The target is the YcgL domain-containing protein AMJ69_00900 from Pseudomonadota.

Target sequence: MDCVIYKSSRKADTYLFVQHEDDFSSVPEALLQALGKLELVMHLELTPQRTLAQADATQVSEQIRARGFYLQLPPAEPGQMPTH

Starting binder: SKTVSRKEFNDLLEYVRIVFEEQAKLDEELRRLERKFLARYEHLKTVPLDENAVDFKETVLKLLAKAKTLKDYKRALSDILAIIRILFPPPPQ

A model of the two together, with the target as the first chain:
């Protein structure tokens, strides 16, 4: 599966994966507002063999097929409050 | 057929580091991004050279070839850091 990855302007280190460029129709409006302006970062092919920084590529593909998007949040640090 | 060697990948990281250093002299936001890149620099020199490394190389070279102004470099370097965070695990600790 091919996907398109966008960077959130409002939430640090937060990325939104969708199947097609500029297709946010399945993303909840409240989430789009929270993410702010989305800037295209890259296109990526999701194969079962691909390792991603924070996710299983198969799980990402399944979420995009099922919900229309996947959201990558920055990893939580122990004992720290979330920023922004 | 598509591969990248350790030398090619690490030379590319050094090229990105030099571009950061040059552009960050003029911009506070780029200094912040440079610190984030440098925090990963030594770890990135050891990441597996798989399809992520190939995609990183192809994308980074395209982004840097298109950049001409400070604004272009800020966008390109911001995108390069984002790609690192998408494709490569963070360093331990």
């Amino acid at each position: 599966m091919d996907c398109v990855i966008y960077k959130s302007s409002r939430k640090a280190d937060t990325y939104l994966f969708v199947q097609h460029e500029d297709d946010f129709s399945s993303v909840p409006e409240a989430l789009l507002q929270a993410l702010g302006k989305l800037e295209l970062v890259m296109h990526l092919e999701l194969t079962p063999q691909r390792t991603l920084a924070q996710a299983d590529a198969t799980q990402v593909s399944e979420q995009i097929r099922a919900r229309g998007f996947y959201l990558q949040l920055p990893p939580a640090e122990p004992g720290q409050m979330p920023t922004h | 057929s598509k591969t990248v060697s350790r030398k090619e990948f690490n030379d590319l990281l050094e090229y990105v580091r030099i571009v950061f250093e040059e552009q960050a002299k003029l911009d506070e936001e780029l200094r912040r991004l440079e610190r984030k890149f440098l925090a990963r620099y030594e770890h990135l020199k050891t990441v597996p050279l798989d399809e992520n490394a190939v995609d990183f190389k192809e994308t980074v070279l395209k982004l840097l070839a298109k950049a001409k102004t400070l604004k272009d470099y800020k966008r390109a370097l911001s995108d390069i850091l984002a790609i690192i965070r998408i494709l490569f695990p963070p360093p331990p600790q």

All structures and binding effects are computed predictions, not experimental measurements.

## Trial 1: E51D

With E51D in the binder, predicted affinity holds. In helix 3, E51 hydrogen-bonds to target T47 and forms a salt bridge with target R50, whereas the shorter aspartate only grazes R50. These bonds appear dispensable, and the starting design remains the current lead.

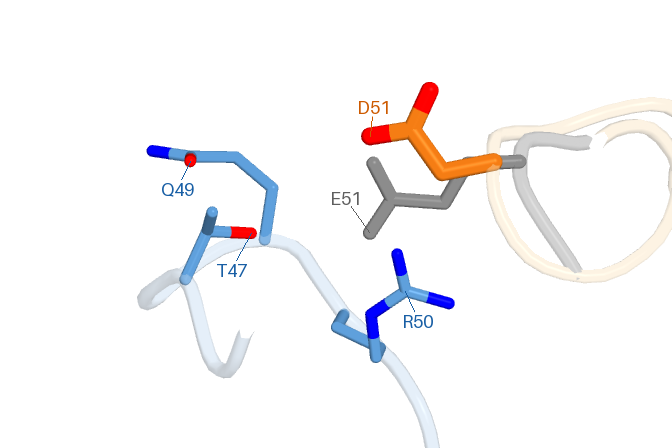
E51D near target T47 and R50, with the old side chain gray, the new one orange and target residues blue. Throughout, dashed lines are the polar contacts of just the one model drawn; some don't hold up in repeat predictions, and the text doesn't count them.

## Trial 2: E51L, N52M, R75G

In the E51L/N52M/R75G variant, predicted recognition of the target is poorer. The substitutions remove the polar groups with which E51 and N52 engage the target loop around R50, along with the salt bridge from R75 to target E39. The variant cannot be placed reliably, so the cause is unresolved.

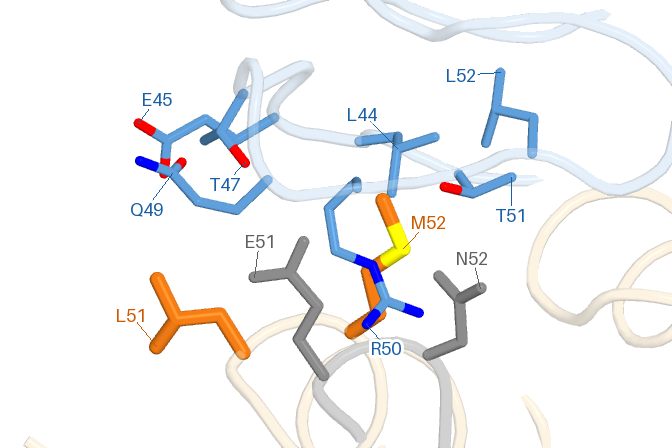
N52M and E51L near target T47, R50 and T51.

## Trial 3: S78T

The S78T variant is predicted to bind worse. S78, in helix 4, only brushes target K7, and the threonine variant has no dependable binding geometry. So marginal a contact does not explain the loss.

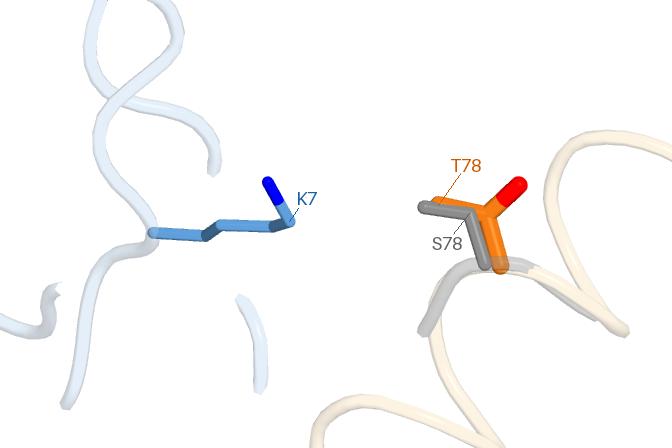
S78T beside target K7.

## Trial 4: E51S, D55G, I86F

When E51S, D55G and I86F enter the binder, predicted affinity falls. E51 and D55 both pair with target R50, while I86 rests against target I5, Y15 and M42. The variant's placement is uncertain, but lost charge pairing or crowding by the phenyl ring could be responsible.

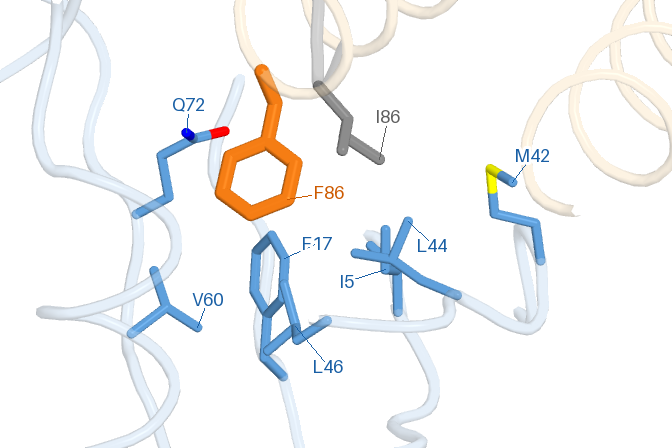
I86F among target I5, F17 and M42.

## Trial 5: P89K

In the P89K variant, predicted recognition is better. The proline, in the loop after helix 4, scarcely reaches target A53, whereas lysine packs against it. Closer contact or a freer backbone may outweigh the loss of packing between binder I83 and target V41. This variant becomes the current lead.

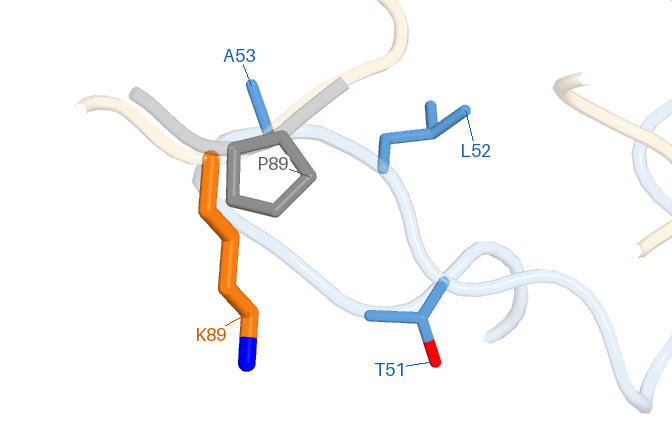
P89K near target T51, L52 and A53.

## Trial 6: L63Y

The L63Y variant is expected to bind worse. L63, in helix 3, has no stable target contact, while tyrosine hydrogen-bonds to the backbone of target V41. Binder N52 also gains a bond to target T51. These added bonds leave the decline unexplained.

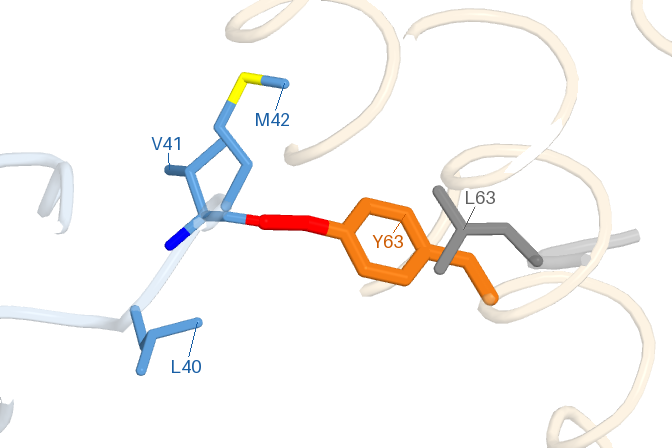
L63Y beside target L40, V41 and M42.

## Trial 7: D79T, I86P, Q93N

With D79T, I86P and Q93N in the binder, predicted affinity falls sharply. In the current lead, D79 grazes target V41, Q93 lies against target P78, and I86 adds a backbone hydrogen bond with target A53 to its nonpolar packing. No reliable complex emerges for the variant. Proline may distort the end of helix 4, although its effect is not isolated.

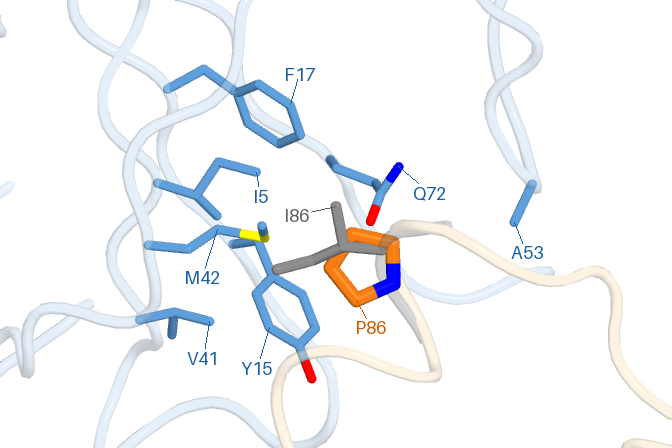
I86P near target I5, Y15 and A53.

## Trial 8: L63Y, D79L, I83M

In the L63Y/D79L/I83M variant, predicted recognition is far better. Y63 again bonds to the backbone of target V41. L79 packs against target E39 and V41, where aspartate made little contact, and M83 takes over the contact with target M42. Binder L87 replaces I86 against M42, and N52 gains a bond to target T51, while R75 and S78 lose hydrogen bonds to target L40 and K7, respectively.

Because L63Y alone is unfavorable, the gain probably requires one or both helix 4 substitutions. Leucine plausibly covers the target strand better and removes a negative charge near target E39. All three substitutions pass into the current lead.

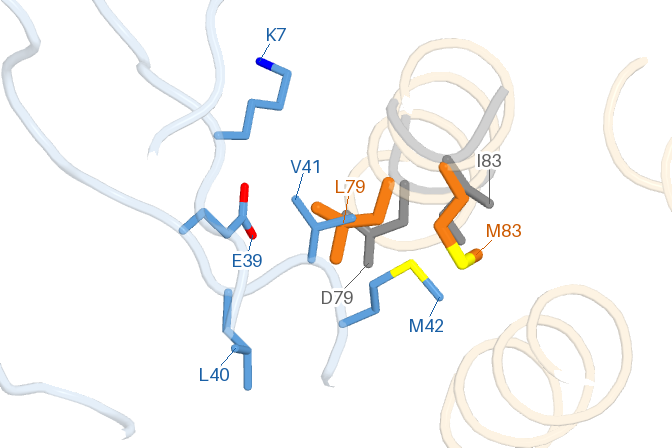
D79L and I83M near target E39, V41 and M42.

## Trial 9: N52L, L79R, R85I

The N52L/L79R/R85I variant is predicted to bind far worse. L52 trades hydrogen bonds to target R50 and T51 for packing against target L44 and R50. R79 still contacts target V41 and bonds to its backbone. I85 keeps target Y15 but loses the salt bridge to target D13. Binder D55 and Y63 also lose their polar contacts, suggesting that the new interactions cannot replace the polar network.

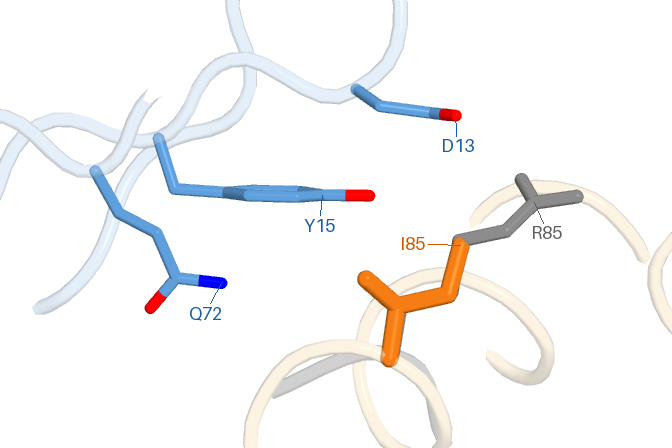
R85I near target D13, Y15 and Q72.

## Trial 10: N52S, L79I, I86E

When N52S, L79I and I86E enter the binder, predicted affinity drops steeply, and no trustworthy placement is found. Glutamate would put a charge where I86 meets target I5, Y15 and V41, which is probably costly. Shortening N52 at the target loop or reshaping L79 over target V41 may also contribute.

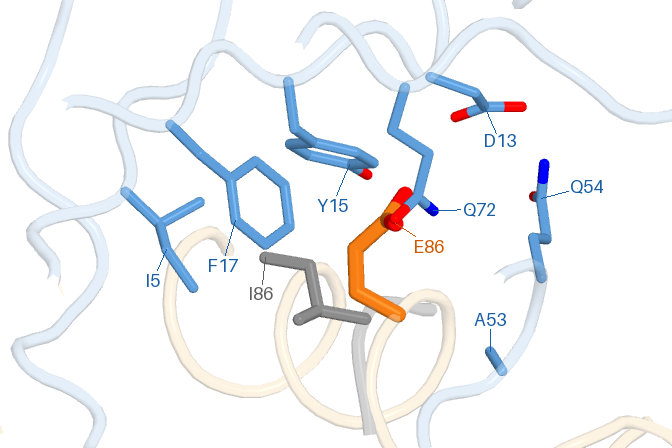
I86E near target I5, Y15 and A53, with the variant overlaid on the earlier design's pose.

## Trial 11: V4I, F9W, K89P

In the V4I/F9W/K89P variant, predicted recognition is intact. Binder positions 4 and 9 make no lasting target contact before or after, and proline now packs against target A53 as lysine does. The earlier advantage of K89 may therefore depend on context. The current lead is unchanged.

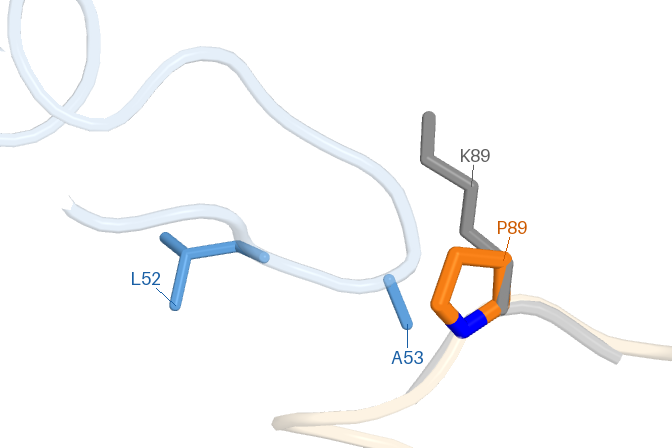
K89P beside target L52 and A53.

## Trial 12: L12A, L49A, K89P

The L12A/L49A/K89P variant is expected to bind worse. P89 retains the contact with target A53, and binder positions 12 and 49 have no steady target partner as leucine or alanine. Since K89P is tolerated in the preceding combination, trimming the leucines may weaken the binder's own fold.

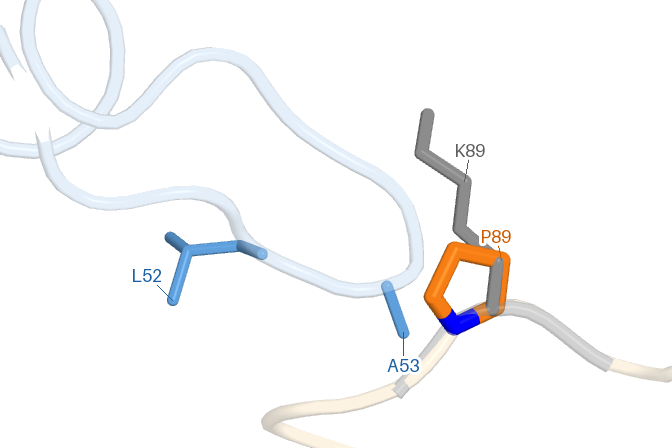
K89P near target L52 and A53.

## Trial 13: F9W, L30A, Y63K

With F9W, L30A and Y63K in the binder, predicted affinity rises. Positions 9 and 30, in helices 1 and 2, stay out of regular contact with the target, and K63 preserves the hydrogen bond to the backbone of target V41. Binder L79 shifts from target E39 to K7, while R85 loses its backbone bond to target Q72 and I86 loses contact with target V41. These changes offer no clear cause for the gain. The variant becomes the current lead.

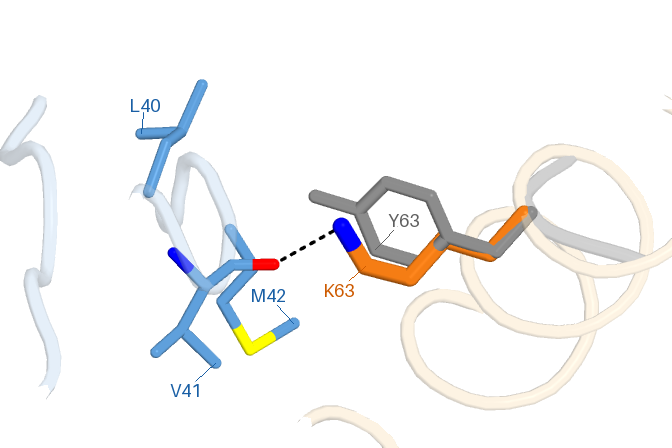
Y63K beside target L40, V41 and M42.

## Trial 14: E51D, R75K, S78V

In the E51D/R75K/S78V variant, predicted recognition is about the same. D51 keeps a backbone hydrogen bond to target R50, and K75 keeps the salt bridge to target E39. V78 packs against target K7 as binder L79 withdraws from it. The main interactions seem conserved, and the substitutions are not retained.

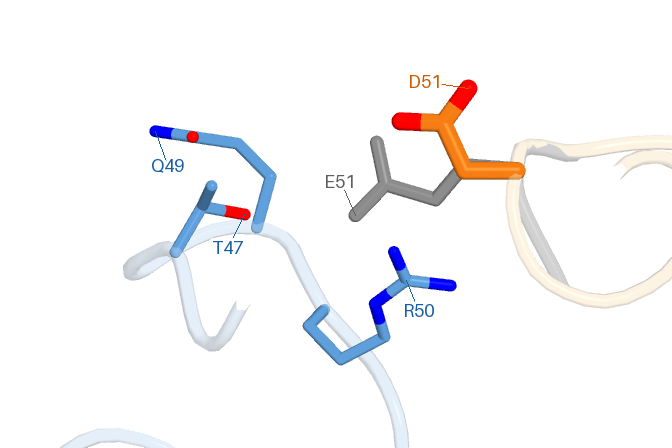
E51D near target T47, Q49 and R50.

## Trial 15: D55E, A82M, K89M

The D55E/A82M/K89M variant is predicted to bind far worse. E55 loses the salt bridge to target R50 and moves from target L44 to M42. M82 touches target K7 as well as alanine's partners Y15 and V41, and M89 stays against target A53. Binder K63 loses its bond to target V41. Longer side chains at 55 or 82 may displace the helices, but their effects cannot be separated.

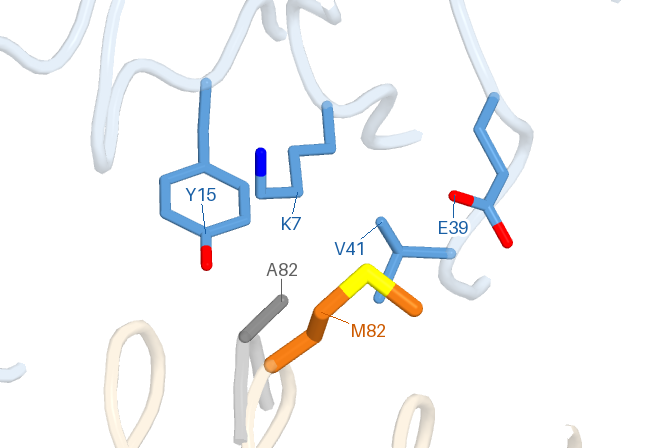
A82M among target K7, Y15 and V41.

## Trial 16: R85K

When R85K enters the binder, predicted affinity holds. Lysine reproduces arginine's packing against target D13 and Y15 and its salt bridge to D13, and the backbone bond to target Q72 returns. Either positive side chain appears adequate, and the current lead keeps arginine.

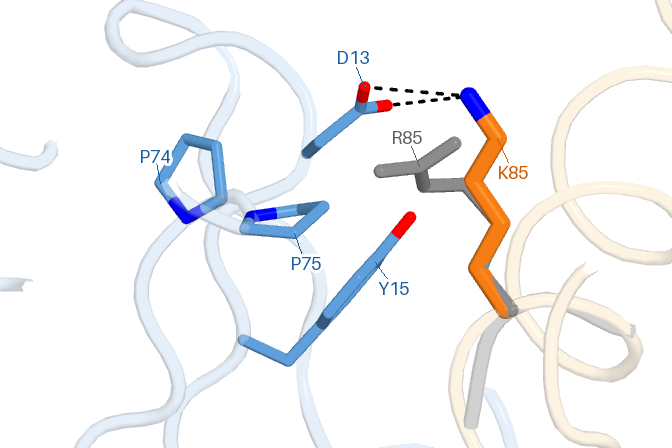
R85K near target D13 and Y15.

## Trial 17: E51L

In the E51L variant, predicted recognition is intact. Leucine still lies against target R50 without the backbone hydrogen bond, and binder R85 regains its bond to target Q72. Together with E51D, this suggests that position 51 needs no particular charge or length. The current lead keeps E51.

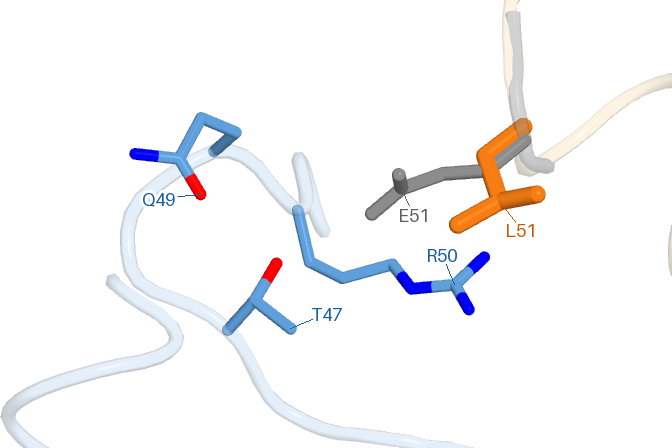
E51L near target T47, Q49 and R50.

## Trial 18: R85P

The R85P variant is expected to bind worse. Proline contacts target Y15 and bonds through its backbone to target Q72, but cannot pair with target D13. Binder R75 and L79 also lose some packing. Given the tolerance for lysine, lost charge is a likely cause, possibly alongside helix strain.

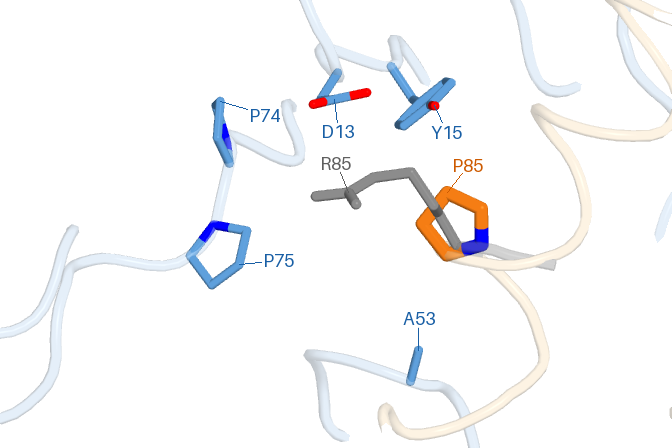
R85P near target D13 and Y15.

## What the predictions favor

The best design comes from trial 13 and is predicted to bind far better than the start, with a confidently modelled interface. It carries F9W, L30A, L63K, D79L, I83M and P89K.

Final binder: SKTVSRKEWNDLLEYVRIVFEEQAKLDEEARRLERKFLARYEHLKTVPLDENAVDFKETVLKKLAKAKTLKDYKRALSLILAMIRILFKPPPQ

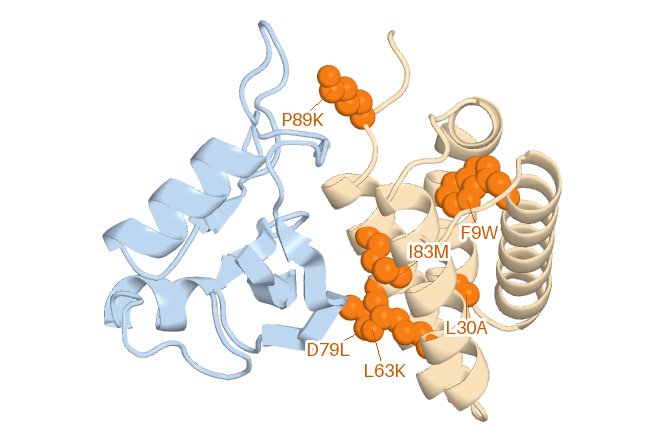
The final complex, with the target pale blue, the binder pale orange and side chains that differ from the start as orange spheres.

The predictions favor a nonpolar face on helix 4, formed by L79, A82, M83, I86 and L87, over target strand residues I5, Y15, V41, M42 and L44. Complementary charges surround it: arginine or lysine at binder positions 75 and 85 for target E39 and D13, and aspartate at 55 for target R50. Binder N52 hydrogen-bonds to target R50 and T51, K63 bonds to the backbone of target V41, and K89 and the I86 backbone engage target A53. Position 51 is permissive.

The predictions disfavor proline at 85 and, as single changes in early designs, S78T and L63Y. Less direct evidence from combined substitutions argues against charge at 79, bulk at 82, glutamate, proline or phenylalanine at 86, replacing N52 or D55, and trimming L12 and L49.